# Antibody mutations against a DUF6429 domain-containing protein

Target, a DUF6429 domain-containing protein from Pseudomonadota: MEIDKEKVDEAVLALLHLTLHDEGRAWKSFDWETLNRLHEKGLIQSPVSKAKSVVFTDKGLKESERLLHQLFAKQL

Starting antibody Fv, numbered sequentially along each chain: VH: QVQLQQSGPRLVRPSQTLSLTCAISGDSVSSVPLVWSWIRQSPSRGLEWLGRTFQTLSLRNKYAVSVESRITVNPDTSRNQFTLQLNSVTPEDTALYYCARINLVGPLVGRLDYWGQGTLVTVSS VL: QSALTQPASVSGSPGQSITISCTGTSSVDIGDHYVHWYQQHPDKAPKVLLYEDSKRPSGVSSRFSGSKSGNTASLTISGLQAEDQADYHCQSFDDGSRRVFGGGTKLTVL

Predicted complex (target, then binder):
């Protein structure tokens, strides 16, 4: 079985949005390689730090909310 | 440059609704990375965060527990402003009220970086 | 009362160092959250002095430093100057991610 990393990155970015706390931080709850790909795509600030959380870029915050809605919002 | 300009009454009677307005220039009240909040200050309680605007699916309007049954904070996109409404006020609500900005992104995340000039509101009969 | 505990007042003479503490209560554990510090001169809105426990914004003197250990954060002002006379507020978040402040500390420079 071969994993589609693009779909993983989209799902993880959406789920980071759900972890927003303290008005702008998202928990580092995912594997390093996925977080690094999101950073390389300009979606989060560098995950390389001792902090337990990451910060979105402007593009990443908007995209994370869009994907959260697209992938996980209940339909009426 | 960003500027927050406050307006509203300086005297409110007990049991009435306190309404304050914060007009924004240099930013948009509807900007996704920006969150708009109210803080008050009194000699007995110091600074007290009151609440913030609704911005995202996961960051809904949030209010301080002490006032959450009485408070509403609303954006007004057409006038580029946001409001505080605090119902059923008592003398304990006498304070200097500030509006302030929070940015959800970048190196300034989580900080109250721009403040209004402050409005002293007295609740008294 | 305040969600974070600060001394009501501290004082020092020019050139001395002083420290202002900020301690979480039983309902607020600041060890799990960042602490920010605000300086407020009379008749002015607060402004950010330190952020994320110990970081200084551009334009803030290196005489201001911060630290956090366990449930207590500290602001230290070295080389005290008359212009440092102000109110100092710590700020963090509770377990519900609500923004909470300390009661504030009035610094008097003798």

Every structure and binding outcome here is computed rather than measured.

## VH P33A

What happens when alanine replaces proline in CDR-H1?

Result: Predicted binding is improved, and this mutant becomes the parent. Both side chains only graze target D58 and L61, while VL H33 gains packing against target D22. Removing proline may relax the loop, but the local contacts do not explain the gain.

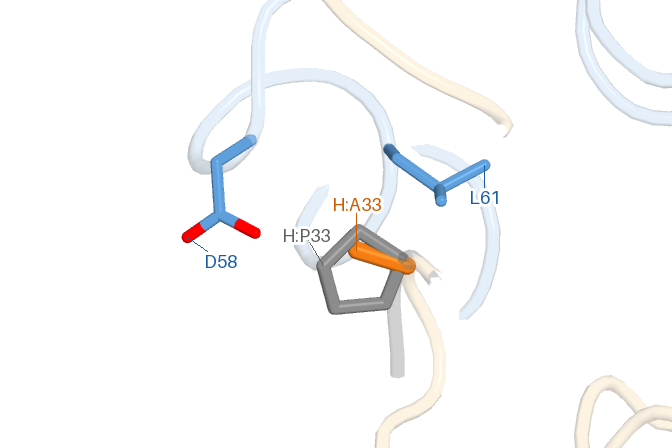
VH P33A beside target D58 and L61, with the old side chain gray, the new one orange and target residues blue. The close-ups each come from a single predicted structure, whose polar contacts are dashed; the description keeps to bonds found in a majority of the models.

## VH T56N

How does asparagine compare with threonine in CDR-H2?

Result: Computed binding goes down sharply, so threonine stays. VH T56 lightly touches target H17 and E65 in the parent, whereas the mutant cannot be placed reliably. Threonine's branched shape may support the loop, though such light contacts leave the cause unclear.

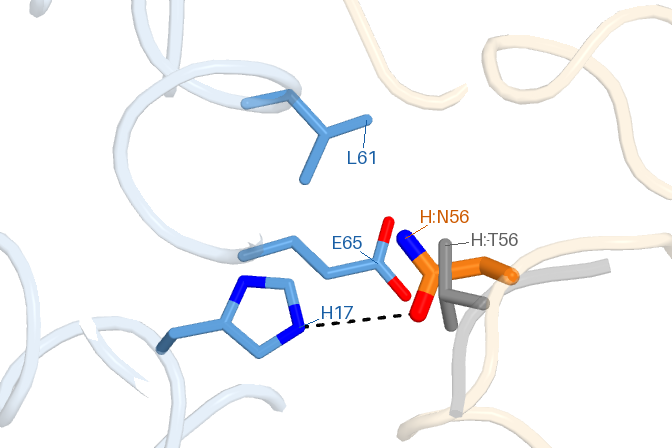
VH T56N with target H17, L61 and E65.

## VH G106Q

What follows when this CDR-H3 glycine becomes glutamine?

Result: The mutant ranks far worse and is set aside. VH G106 forms a backbone-to-backbone hydrogen bond with target F56; with glutamine, no dependable binding arrangement emerges. This close approach may require glycine's small size or flexibility.

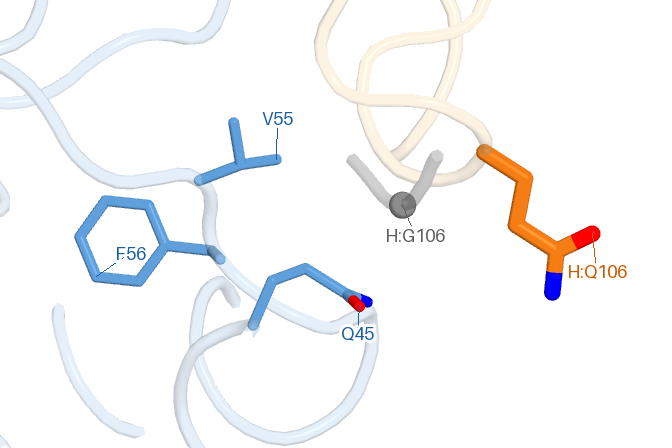
VH G106Q laid onto the parent's pose, with target Q45, V55 and F56.

## VH F54S

What does exchanging an aromatic ring for a small polar group do in CDR-H2?

Result: The modelled interface improves, and VH F54S is carried forward. Neither residue contacts the target steadily. Nearby, however, VH L57 gains contact with target L68, and VH S58 settles against target H17 and hydrogen-bonds to its backbone. Serine probably helps indirectly, by letting the loop sit better.

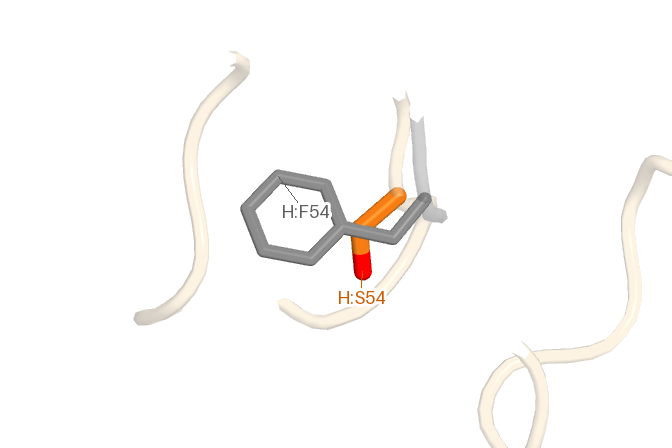
VH F54S, with no target residue close enough to draw.

## VL D32W and F93W

How does the antibody fare with tryptophans in CDR-L1 and CDR-L3?

Result: Predicted binding is essentially unchanged, and neither mutation is kept. VL D32 only brushes target K52, whereas VL W32 rests against target W27 and K52. Either ring at VL 93 meets target D22. Meanwhile, VH L57 loses target L68 and VH S58 loses its bond to the target H17 backbone, possibly offsetting the added packing.

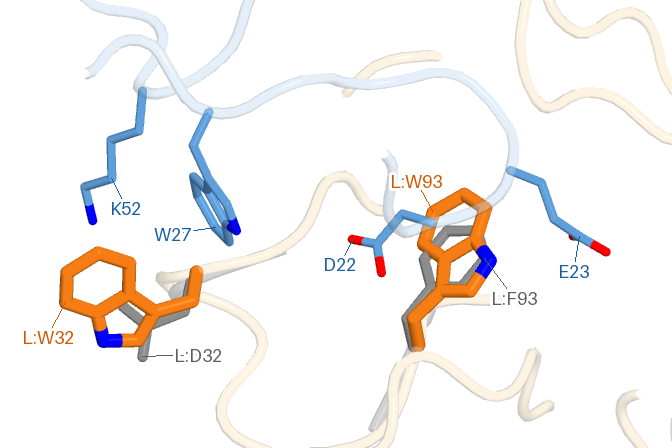
VL D32W and F93W with target D22, E23, W27 and K52.

## VH V105N

What is the effect of a polar amide in place of this CDR-H3 valine?

Result: Predicted binding is reduced, so valine remains. It lies across target F56, T57, D58 and L61. Asparagine hydrogen-bonds to target D58 but gives up the hydrophobic F56 and L61, and VH L57, S58 and G106 also lose contacts. The new bond apparently cannot repay the lost nonpolar packing.

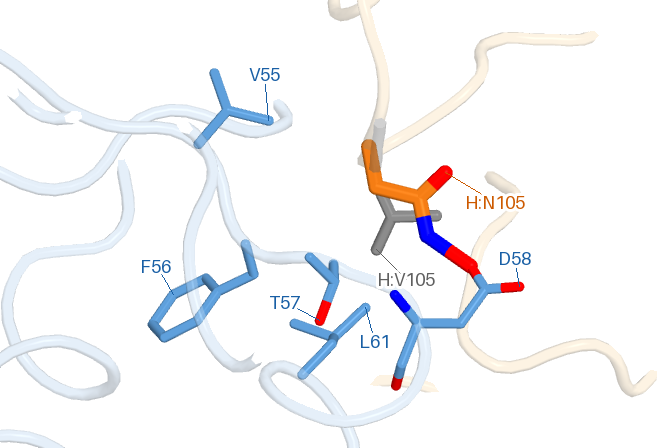
VH V105N with target V55, F56, T57, D58 and L61.

## VH V109R and VL S97N

What comes of pairing arginine in CDR-H3 with asparagine in CDR-L3?

Result: The modelled interface deteriorates, and the parent stands. VH V109 fits against target G24 and V55; arginine instead forms a salt bridge with target D58 and a hydrogen bond to the F56 backbone. VL S97N trades hydrogen bonds with target D22 for one to the L20 backbone and contact with H21. The antibody shifts, gaining some contacts but breaking the salt bridge between VH R52 and target E23. Neither mutation can be blamed alone.

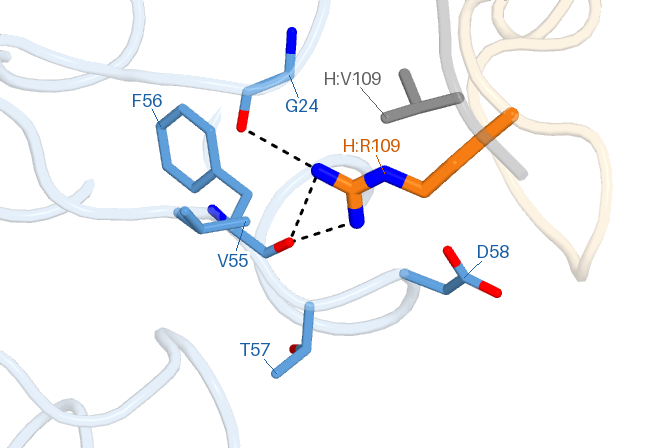
VH V109R with target G24, V55, F56, T57 and D58, the parent laid onto the mutant's pose.

## VH N103S

What happens when this CDR-H3 asparagine shrinks to serine?

Result: The mutant ranks about the same and is not adopted. Both residues make only glancing contact with target E23. VH V32 loses contact with target K62, and VH G106 loses its backbone bond to target F56, at no evident net cost.

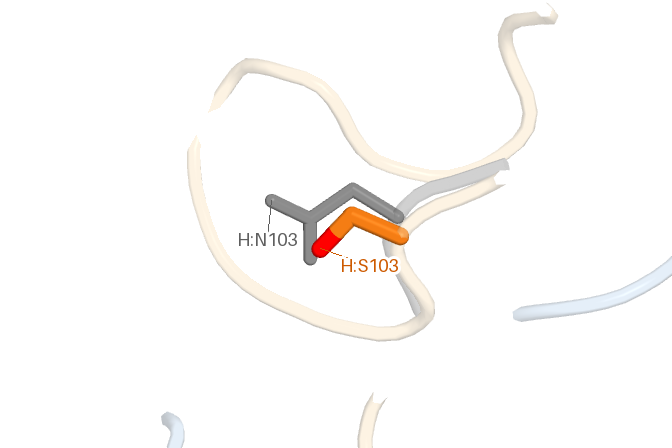
VH N103S, with no target residue within drawing range.

## VH V35K

How does lysine compare with valine at this CDR-H1 position?

Result: The mutation is predicted to diminish binding greatly and is dropped. VH V35 scarcely reaches target E23. Although lysine could in principle pair with that acid, the mutant has no trustworthy placement on the target. A long, charged side chain may disturb packing beneath the binding loops.

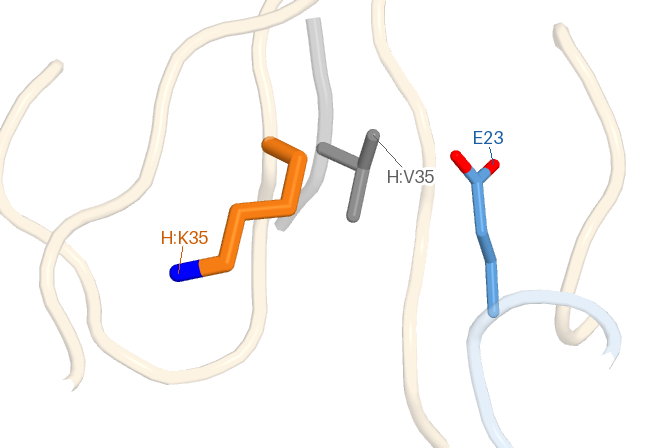
VH V35K with target E23.

## VL S97H

What does histidine do in place of this CDR-L3 serine?

Result: Computed binding holds roughly level, and serine stays. VL S97 hydrogen-bonds to both the backbone and side chain of target D22. Histidine keeps the side-chain bond and leans against target H21, apparently an even trade.

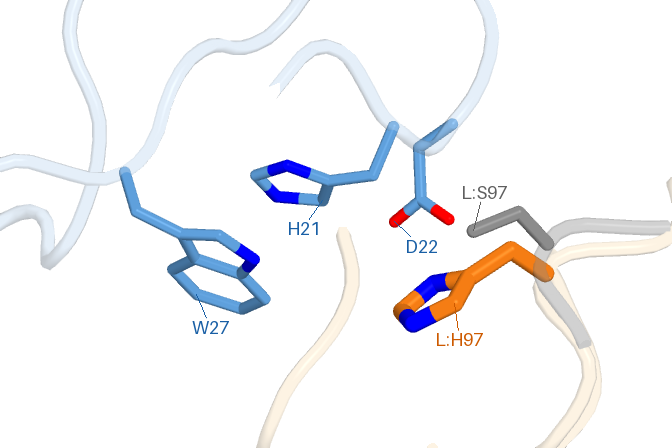
VL S97H with target H21, D22 and W27.

## VL Y34R

What follows when this CDR-L1 tyrosine becomes arginine?

Result: Predicted binding is about unchanged, so the parent keeps tyrosine. Both residues lie against target R25. Arginine brings like charges together, and VL S97 loses its bond to the target D22 backbone. The retained packing may explain why these changes are tolerated.

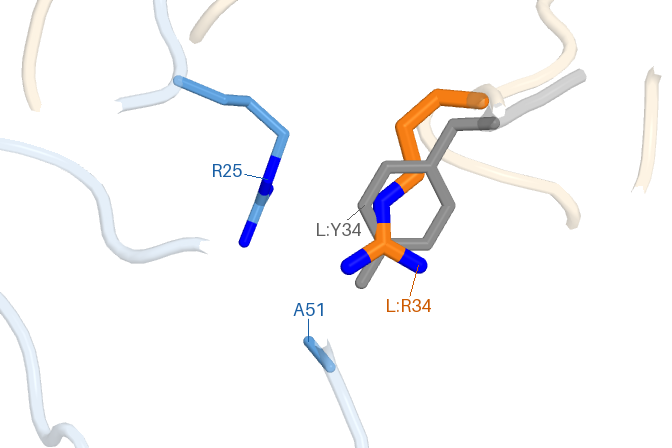
VL Y34R with target R25 and A51.

## VH V32I

What difference does one extra carbon make in CDR-H1?

Result: Computed binding goes up, making this mutant the parent. Valine contacts target K62, while isoleucine spans L61, K62 and E65 on the same helix. VH S58 also gains contact with target L18. The longer side chain probably better covers the helix's leucine and the nonpolar stems of its charged residues.

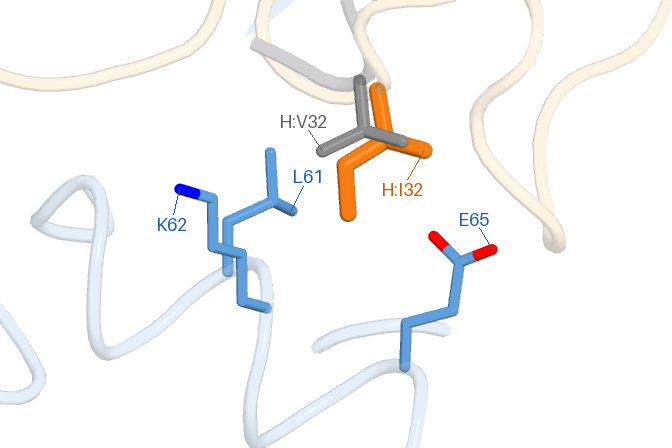
VH V32I with target L61, K62 and E65.

## VH G110N

How does asparagine fare in place of this CDR-H3 glycine?

Result: The ranking hardly moves, and glycine is retained. VH G110 skims target E23, whereas asparagine hydrogen-bonds to the target D22 backbone. VL S97 loses its own bond to that backbone, so one interaction seems to replace another.

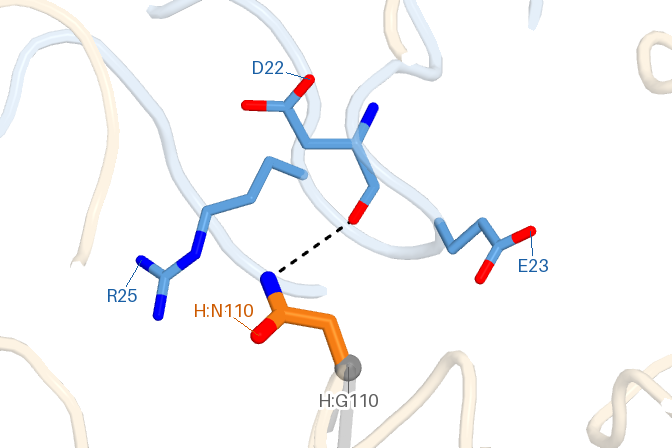
VH G110N with target D22, E23 and R25.

## VH N103S on the V32I parent

What does serine at VH 103 do now that the parent carries VH I32?

Result: Predicted binding is again much the same, and the parent is unaltered. Contact with target E23 remains marginal. VH L57 picks up target H69, while VH G106 loses its backbone bond to target F56.

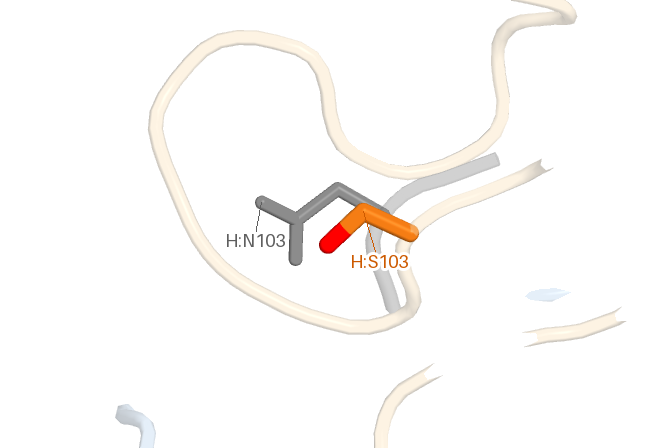
VH N103S, with no target residue near enough to show.

## VH N103S and R111A

What happens when the same serine is combined with alanine in place of a CDR-H3 arginine?

Result: The pair is predicted to boost binding, and both mutations are kept. VH 103 still only grazes target E23, and neither residue at VH 111 has a steady target contact. VL Y34 gains a hydrogen bond to target R25, although the positive VL K55 also moves near that arginine. VH I32 loses target L61, and VH G106 loses its bond to target F56. Since VH N103S alone is neutral on this parent, VH R111A appears to make the difference, though it may need the serine. The effect is presumably indirect, through loop shape or charge.

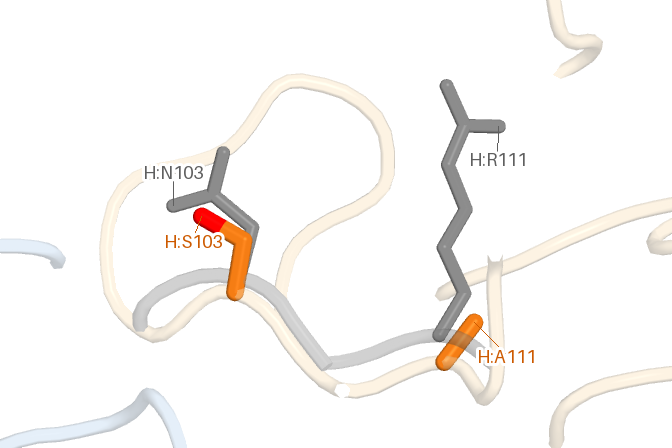
VH N103S and R111A, with no target residue close enough to draw.

## What this target wants from a binder

The best design carries VH V32I, P33A, F54S, N103S and R111A, and ranks far better than the start in predicted binding.

Its sequence: VH: QVQLQQSGPRLVRPSQTLSLTCAISGDSVSSIALVWSWIRQSPSRGLEWLGRTSQTLSLRNKYAVSVESRITVNPDTSRNQFTLQLNSVTPEDTALYYCARISLVGPLVGALDYWGQGTLVTVSS VL: QSALTQPASVSGSPGQSITISCTGTSSVDIGDHYVHWYQQHPDKAPKVLLYEDSKRPSGVSSRFSGSKSGNTASLTISGLQAEDQADYHCQSFDDGSRRVFGGGTKLTVL

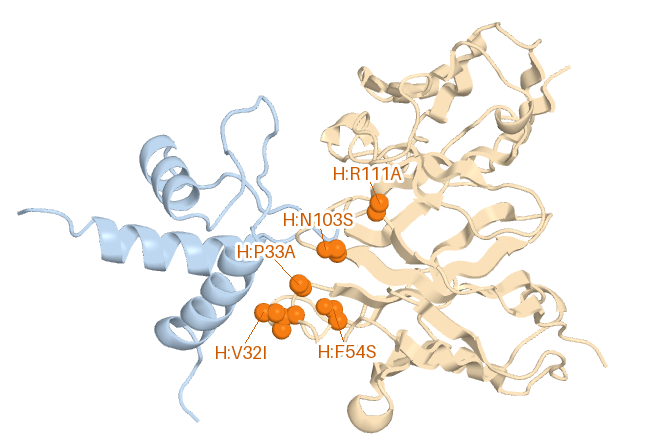
The final complex, with the target pale blue, the antibody pale orange and side chains that differ from the start as orange spheres.

The predictions favor aliphatic side chains over much of the interface. VH V105 covers target F56, T57, D58 and L61; VH L104 meets target E23 and L61; and VH V109 meets target G24 and V55. Along the target helix, VH I32 reaches K62 and E65, and VH L57 reaches E65, L68 and H69. Beside them, the small polar VH S58 hydrogen-bonds to target H17.

At the target's charged loop, the favored design supplies complementary partners. VH R52 and VL R99 form salt bridges with target E23. VL H33 and S97 hydrogen-bond to target D22, with the aromatic VL F93 alongside, while VL E52 and Y34 engage target R25. Off the main contacts, the predictions prefer the small VH A33, S54 and, in the company of S103, A111.

They disfavor asparagine at VH 105, the combination of VH V109R and VL S97N, and especially VH T56N, G106Q and V35K. A position with little target contact can still be sensitive, and a new contact may bring no predicted benefit when others are lost in exchange.